The target is an anti-sigma factor antagonist from Verrucomicrobiota.

Target sequence: MPTAPQNQTGILALEGEIDLHRSPQVKETLEPLVSQKVPRILVDFSQVTYIDSSGLATMIETLQRIQSYGGKFAMFGLRDSVRNIFEIARLDQIFSIYPDQATAVAGT

Starting binder sequence: MASAGLSREERIRRILRLFWEVYREEEKAFEEIREEIMRRLGGKGDVEEILREFRRAHRGFDAEFAENYERRLREELDR

This is the structural model for those sequences.
């Protein structure tokens, strides 16, 4: 179990390239928070270096699962190259993306 | 075609629909390749060579997804 399930906010970090090979691990990392229906989940992208279409699909699936129970999902710390991938795909219009943890907490 | 006045929520729904529509189409074509590669990994073949072929096939999937998705986004959302 992740720490503090009663806190109403789950925070976790992802790292490296989020691609076809890593997406199952990403799903496993998020699963404890999502299955417990934590009402606010914030993901630290500061150590994420790349994301491909499989990784984007994983993030969208995660967002949709969280929204299905009324939860909030946000990302923070994206480096320029990763943020650009989201923007080119117009996914910055779907995800709540913040520069850092403090702004992500304040905006959710 | 321009559609003035699309709400933010309607735009989001269109983006999500387009993403999954294109992703599912490409994933179905890729699924057969993935299953073949998984069968080969269970056999006696050279693991590194098989994984190299898998990475190449996935890069092709990713490139086709990006091209098709970007095209449909422009057709439906650019105004």
């Amino acid at each position: 179990m992740p720490t503090a399930p009663q806190n109403q906010t789950g925070i976790l970090a992802l790292e490296g390239e989020i691609d076809l090979h890593r997406s199952p691990q990403v799903k496993e990392t998020l699963e404890p928070l999502v299955s417990q229906k934590v009402p606010r989940i914030l993901v630290d992208f500061s150590q994420v270096t790349y994301i491909d279409s499989s990784g984007l699909a994983t993030m969208i699936e995660t967002l949709q699962r969280i929204q299905s129970y009324g939860g909030k999902f946000a990302m923070f710390g994206l480096r320029d190259s990763v943020r650009n991938i989201f923007e080119i795909a117009r996914l910055d219009q779907i995800f709540s993306i913040y520069p850092d943890q403090a702004t992500a907490v304040a905006g959710t | 075609m321009a559609s003035a006045g699309l709400s933010r929520e309607e735009r989001i729904r269109r983006i999500l629909r387009l993403f999954w529509e294109v992703y599912r189409e490409e994933e179905k074509a890729f699924e057969e390749i993935r299953e073949e590669i998984m069968r080969r990994l269970g056999g006696k073949g050279d693991v590194e060579e098989i994984l190299r072929e898998f990475r190449r096939a996935h890069r092709g999937f990713d490139a086709e997804f990006a091209e098709n998705y970007e095209r449909r986004l422009r057709e439906e959302l650019d105004r």

All structures and outcomes here are computed predictions, and none has been tested by experiment.

## Candidate 1: W20M

In the binder's first helix, W20 rests against target residues A57, I60 and E61 and hydrogen-bonds to Q64. What does the mutation W20M do?

Result: Predicted affinity falls sharply, so the starting design remains the parent, the best design so far. No reliable binding pose emerges. Methionine probably cannot replace tryptophan's broad ring or its hydrogen bond.

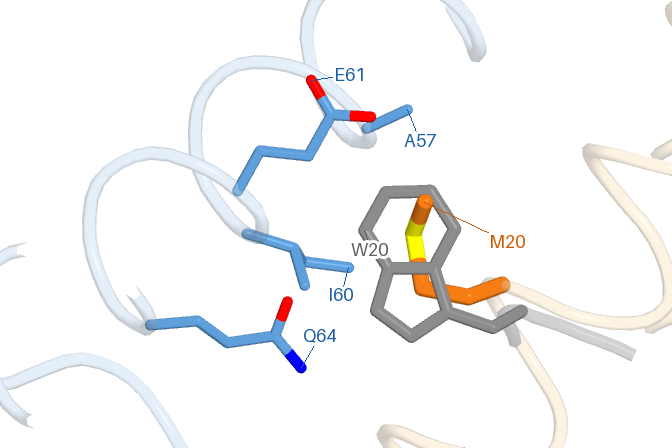
W20M is shown with target A57, I60, E61 and Q64, with the old side chain gray, the new one orange and target residues blue. These views use one predicted model apiece and draw its polar contacts as dashes; the text goes by what most predictions agree on, which may be fewer bonds.

## Candidate 2: F65L and Y69L

On the binder's second helix, F65 touches target S53, while Y69 lies against target A89 and hydrogen-bonds to its backbone. What happens with F65L and Y69L?

Result: The candidate ranks far worse, and its placement is uncertain. Leucine is hydrophobic but offers neither a flat ring nor a hydroxyl. Either mutation could be responsible.

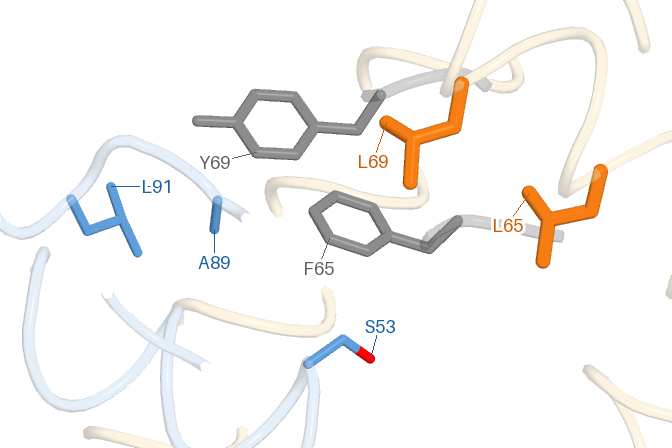
F65L and Y69L are overlaid on the parent's pose, with target S53, A89 and L91.

## Candidate 3: F61Y and Y69Q

Binder F61 only grazes target S53 and S54, and Y69 contacts target A89. How do F61Y and Y69Q fare together?

Result: They are predicted to weaken binding greatly, leaving no dependable pose. Both candidates that replace Y69 do badly, hinting that its ring matters, although neither changes it alone.

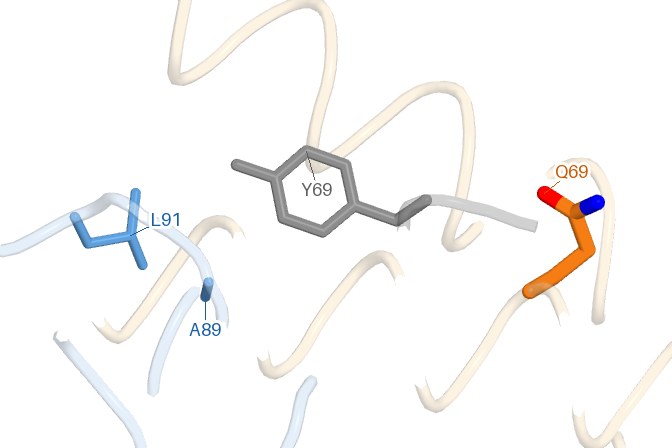
Y69Q is superimposed on the parent's pose beside target A89 and L91.

## Candidate 4: A66F

A66, in the binder's second helix, makes no consistent contact with the target. What follows from A66F?

Result: Predicted affinity rises, and this candidate becomes the parent. F66 reaches target S53 and L56. The ring likely fills space that alanine leaves empty, burying hydrophobic surface without sacrificing an existing contact.

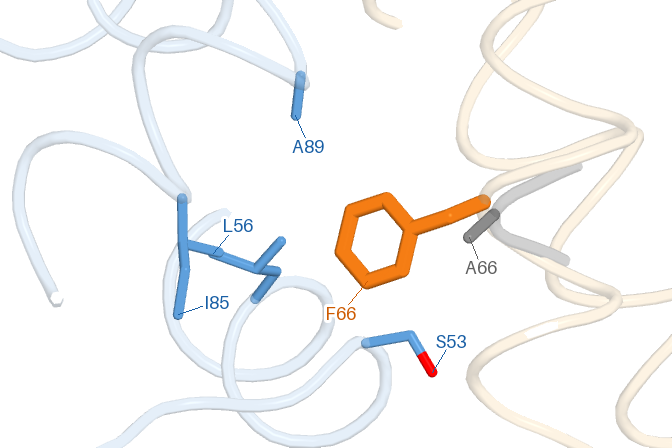
A66F appears with target S53, L56, I85 and A89.

## Candidate 5: F19P

F19, in the binder's first helix, sits against L56, A57 and I60 on a target helix. What is the effect of F19P?

Result: Predicted affinity decreases steeply, and the binder cannot be placed reliably. Proline removes the ring from a hydrophobic patch and lacks the backbone NH that a helix needs, so both packing and fold may suffer.

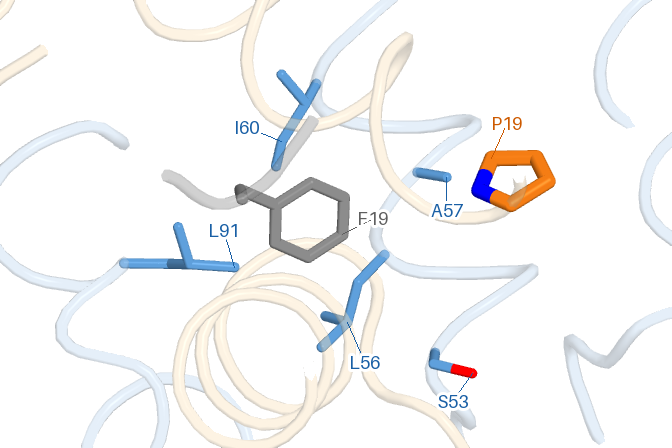
F19P is laid over the parent's pose, with target S53, L56, A57, I60 and L91.

## Candidate 6: Y23W

Binder Y23, a turn further along, covers target S53, S54 and A57 and hydrogen-bonds to S54. How does Y23W compare?

Result: The ranking is about the same, and the parent stays. W23 touches the same residues without the hydrogen bond, while binder F66 gains contact with target D52. Aromatic coverage may matter more here than that particular bond.

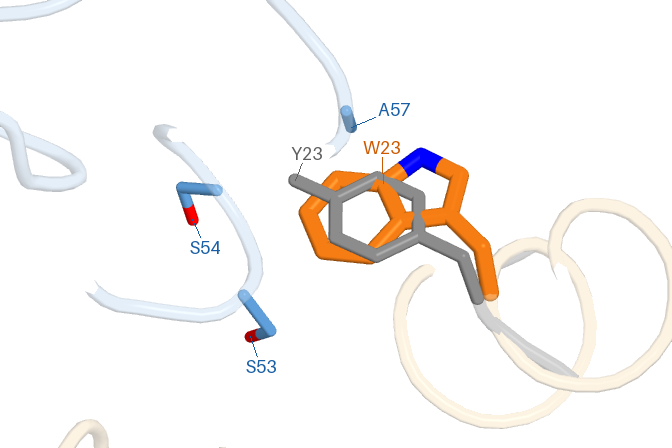
Y23W is drawn with target S53, S54 and A57.

## Candidate 7: D62P and E70A

Binder D62 hydrogen-bonds to the side chain and backbone of target S53 and touches the similarly charged target D52. Binder E70 meets target I88. What do D62P and E70A do?

Result: The pair underperforms badly in silico and yields no trustworthy pose. Proline cannot keep those hydrogen bonds and may distort the second helix, though shortening E70 could also contribute.

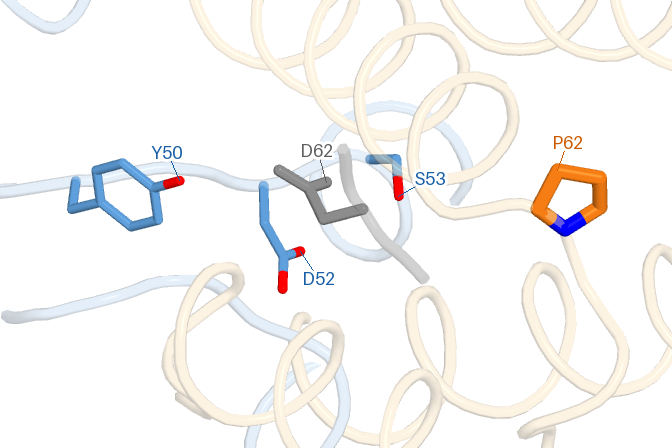
D62P is overlaid on the parent's pose near target Y50, D52 and S53.

## Candidate 8: I15Y

I15, in the binder's first helix, nestles against target Q93 and I94. How does the design respond to I15Y?

Result: Predicted affinity falls a long way. Y15 hardly reaches those residues, and binder D78 loses its salt bridge to target R90. The larger ring may fit poorly and displace this end of the interface.

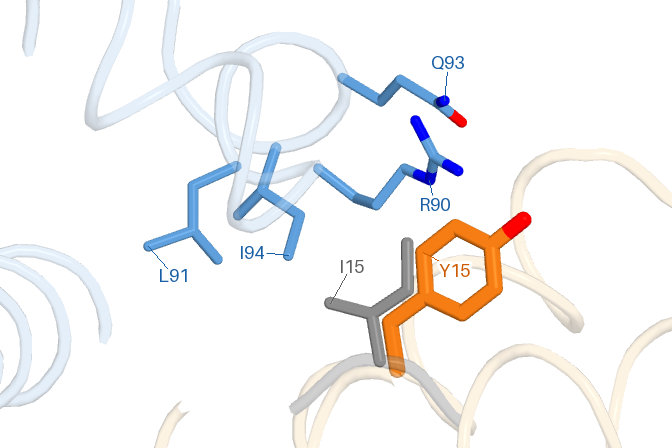
I15Y is shown with target R90, L91, Q93 and I94.

## Candidate 9: R11H and F66Y

Binder R11 lies near target R90, another positive charge, and F66 contacts target S53 and L56. What comes of R11H with F66Y?

Result: This candidate ranks far below the parent, with its pose unresolved. Burying a hydroxyl near target L56 could be costly, but that effect cannot be separated from R11H.

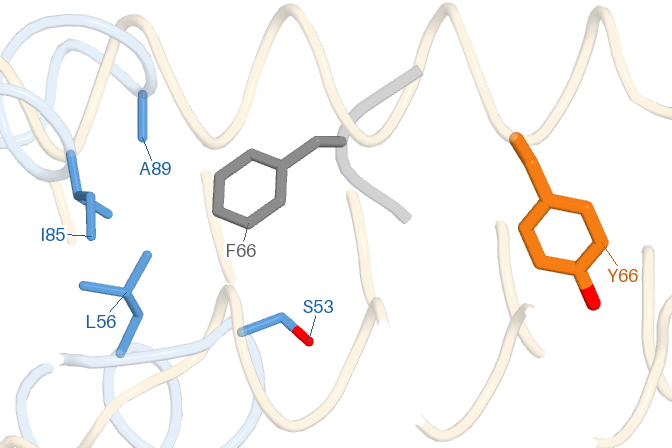
F66Y is placed on the parent's pose, with target S53, L56, I85 and A89.

## Candidate 10: R74F

R74, late in the binder's second helix, just brushes R90 in a target loop. What does R74F change?

Result: The mutation is predicted to weaken binding severely, and no reliable complex emerges. The marginal contact of R74 does not explain so large a loss.

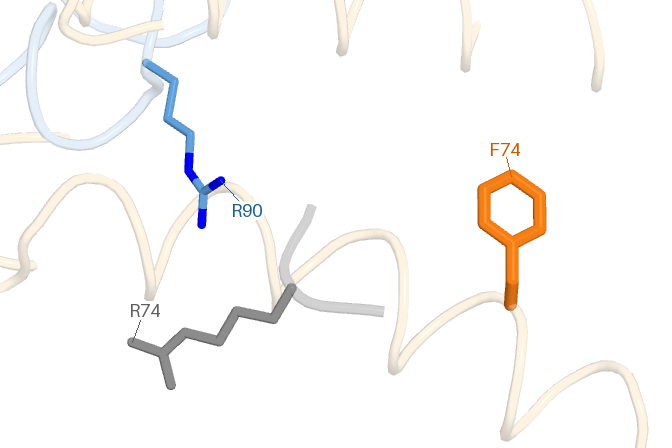
R74F is superimposed on the parent's pose beside target R90.

## Candidate 11: Y23D and R74K

Binder Y23 lies across target S53, S54 and A57, while R74 skims target R90. Where do Y23D and R74K leave the design?

Result: Predicted affinity decreases greatly, and the pose is uncertain. Trading a ring for a short, charged side chain is a plausible cause. R74K looks milder, but the response to R74F means it cannot be dismissed.

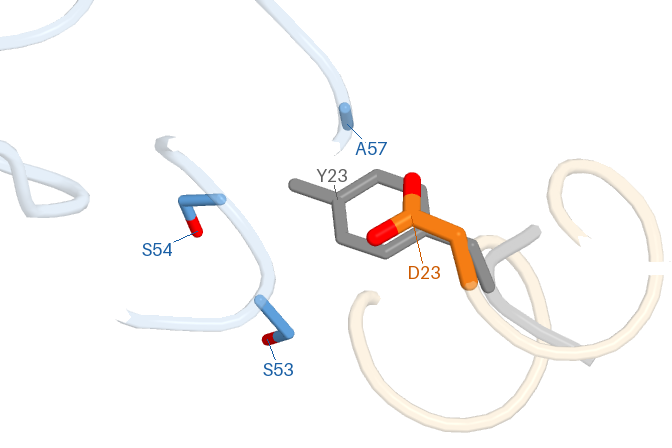
Y23D appears with target S53, S54 and A57.

## Candidate 12: R59A and D62N

Binder R59 has no lasting target contact, while D62 hydrogen-bonds to target S53 next to the acidic target D52. What happens with R59A and D62N?

Result: The candidate outperforms the parent in silico and replaces it, carrying A66F along. N62 keeps the hydrogen bonds to S53, and A59 stays off the interface. A neutral amide plausibly relieves repulsion from D52, but neither mutation is tested alone.

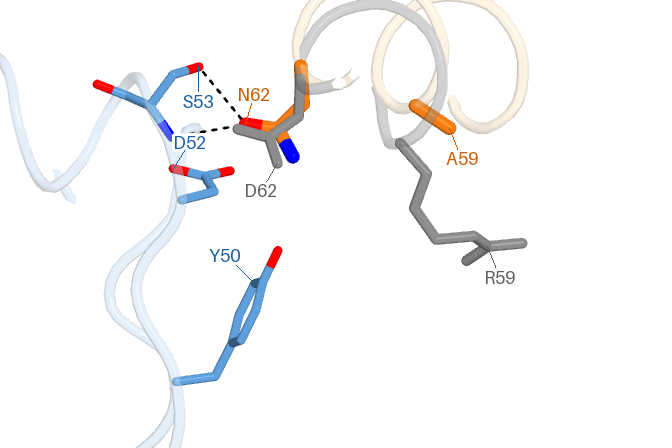
D62N and R59A are shown with target Y50, D52 and S53.

## Candidate 13: I12R

I12, early in the binder's first helix, leans on target I94. What is the effect of I12R?

Result: Predicted affinity is essentially unchanged, and the mutation is not kept. R12 still touches I94 and adds hydrogen bonds to the backbone of target Q93 and I94. The cost of immobilizing and desolvating arginine may offset them.

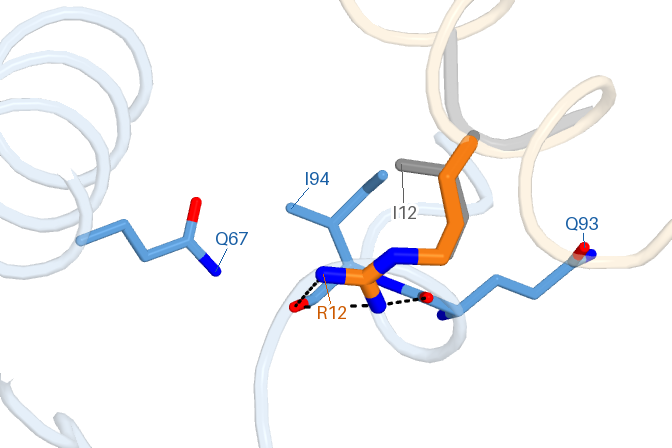
I12R is drawn with target Q67, Q93 and I94.

## Candidate 14: I12R and R24Y

The parent's I12 touches target I94, whereas its R24 has no regular partner on the target. How does I12R fare alongside R24Y?

Result: The pair ranks about level with the parent, which stays. R12 repeats its backbone hydrogen bonds, and Y24 finds no stable contact. An extra ring seems to offer little unless it reaches the target.

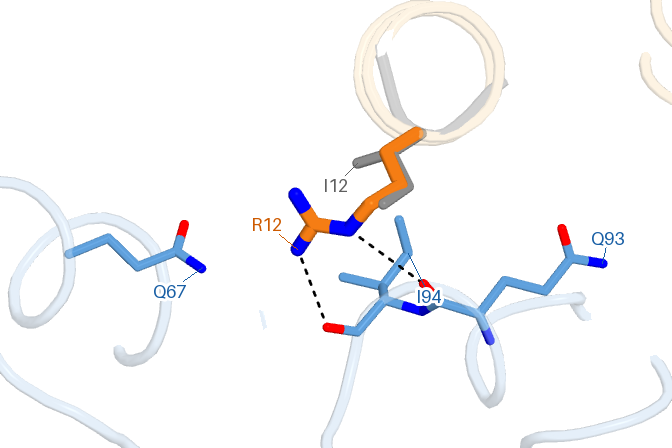
I12R in this candidate is shown beside target Q67, Q93 and I94.

## Candidate 15: H58W

H58, in the binder's second helix, rests on target L20. What does H58W do?

Result: Predicted affinity holds roughly steady, so H58 is retained. W58 touches target L20, D52 and S54 and hydrogen-bonds to D52, but binder Y23 loses its bond to S54. The gains and the loss may cancel.

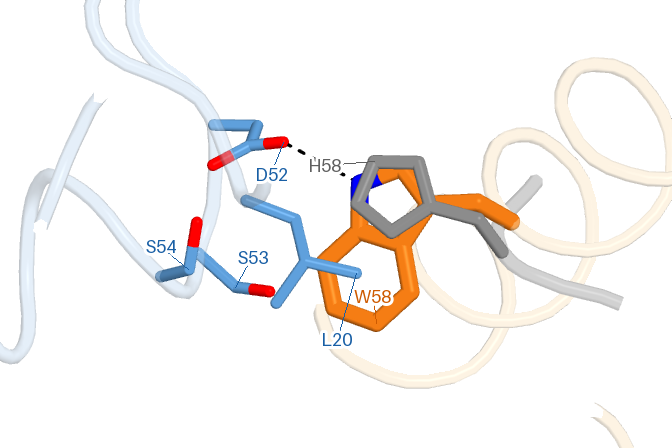
H58W appears with target L20, D52, S53 and S54.

## Candidate 16: Y23G and F61H

Binder Y23 covers target S53, S54 and A57, with binder F61 at the fringe of the same serines. What follows from Y23G and F61H?

Result: The candidate ranks far worse. Neither new residue holds a target contact, although binder L16 now meets target I60. Glycine probably leaves the patch uncovered and loosens the helix, while the share due to F61H is unknown.

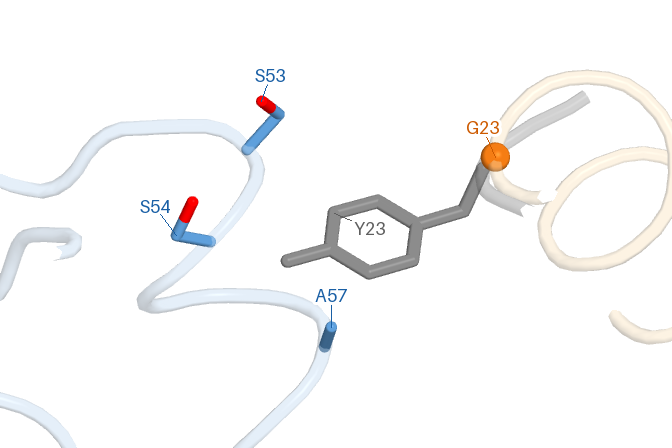
Y23G is shown with target S53, S54 and A57.

## Candidate 17: I15M and F19L

Binder I15 contacts target Q93 and I94, and F19 contacts target L56, A57 and I60. How do I15M and F19L compare with the parent?

Result: Predicted affinity falls steeply, with no well-defined pose. Both replacements are hydrophobic, suggesting that shape also matters at one or both positions.

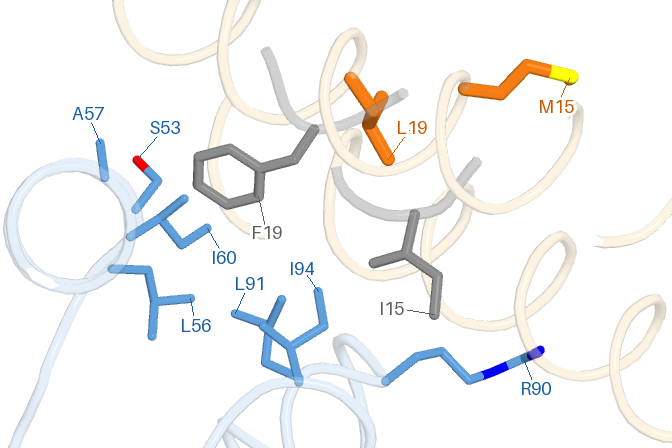
F19L and I15M are overlaid on the parent's pose, with target S53, L56, A57, I60, R90, L91 and I94.

## Candidate 18: I12A and L73I

Binder I12 touches target I94, and L73, on the binder's other helix, lies against target R90. What comes of I12A and L73I?

Result: The ranking hardly moves, and the parent stands. A12 makes only glancing contact with target Q93 and I94, while I73 still meets R90. Binder R11 now touches and hydrogen-bonds to Q93, perhaps compensating for the smaller neighbor.

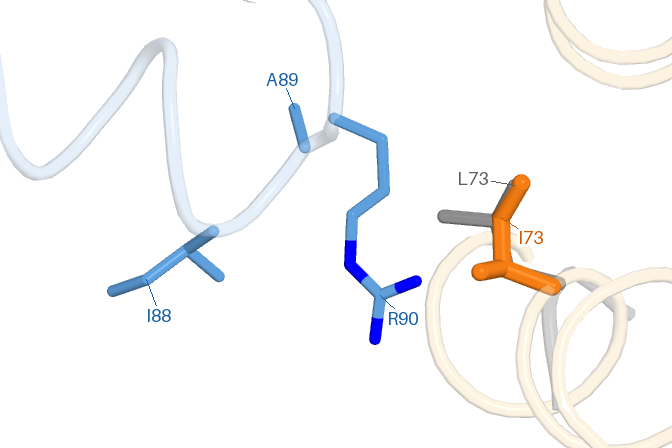
L73I is drawn with target I88, A89 and R90.

## Candidate 19: I15D and F19H

Binder I15 sits by target Q93 and I94, and F19 by target L56, A57 and I60. What happens with I15D and F19H?

Result: Together they are predicted to weaken binding greatly, and the binder's position is unclear. Charged or polar groups are likely costly to bury against this mostly hydrophobic surface, though either mutation could dominate.

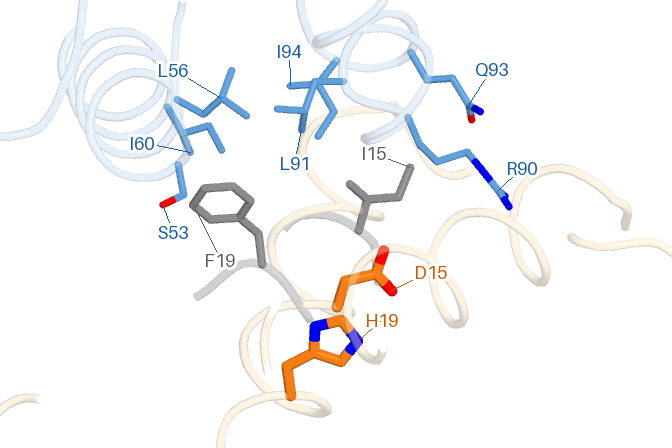
F19H and I15D are laid over the parent's pose, with target S53, L56, I60, R90, L91, Q93 and I94.

## The final design

Candidate 12 is the best overall. It carries A66F, R59A and D62N, and its predicted affinity is far above that of the starting design.

Final binder sequence: MASAGLSREERIRRILRLFWEVYREEEKAFEEIREEIMRRLGGKGDVEEILREFRRAHAGFNAEFFENYERRLREELDR

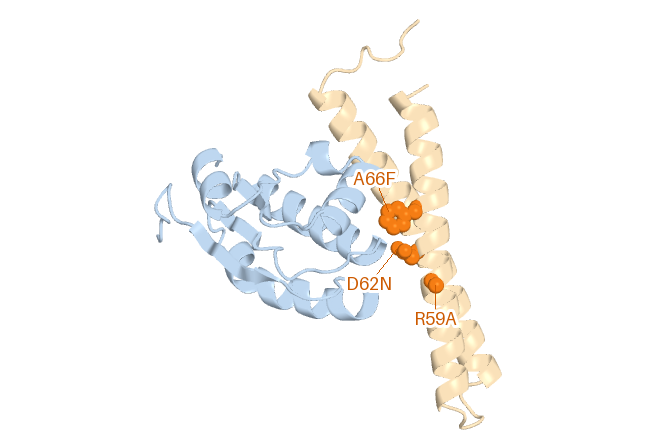
The final complex is shown with the target pale blue, the binder pale orange and the side chains that differ from the start as orange spheres.

## What does this target want from a binder?

The predictions favor aromatic side chains along the target helix running from S53 to Q64. Binder F19 and W20 cover its hydrophobic face, with W20 also bonding to Q64, and position 23 accepts tyrosine or tryptophan. F66, the only gain traced to a single mutation, contacts target S53, L56 and I85 in the final model. Beside target D52, the favored design has a neutral N62 that hydrogen-bonds to S53, introduced together with A59.

Around this core, the predictions favor keeping binder I15 against target Q93 and I94, and probably F65 against S53, Y69 against A89 and the acidic D78 paired with R90. Binder positions 12, 58 and 73 tolerate the replacements tried, but added hydrogen bonds at 12 and 58 bring no clear benefit.

They argue against proline or glycine in the interface helices, shrinking the core rings, a bulky ring at binder position 15 and polar groups facing hydrophobic patches. Binder R74 is also best kept, although its contacts do not show why.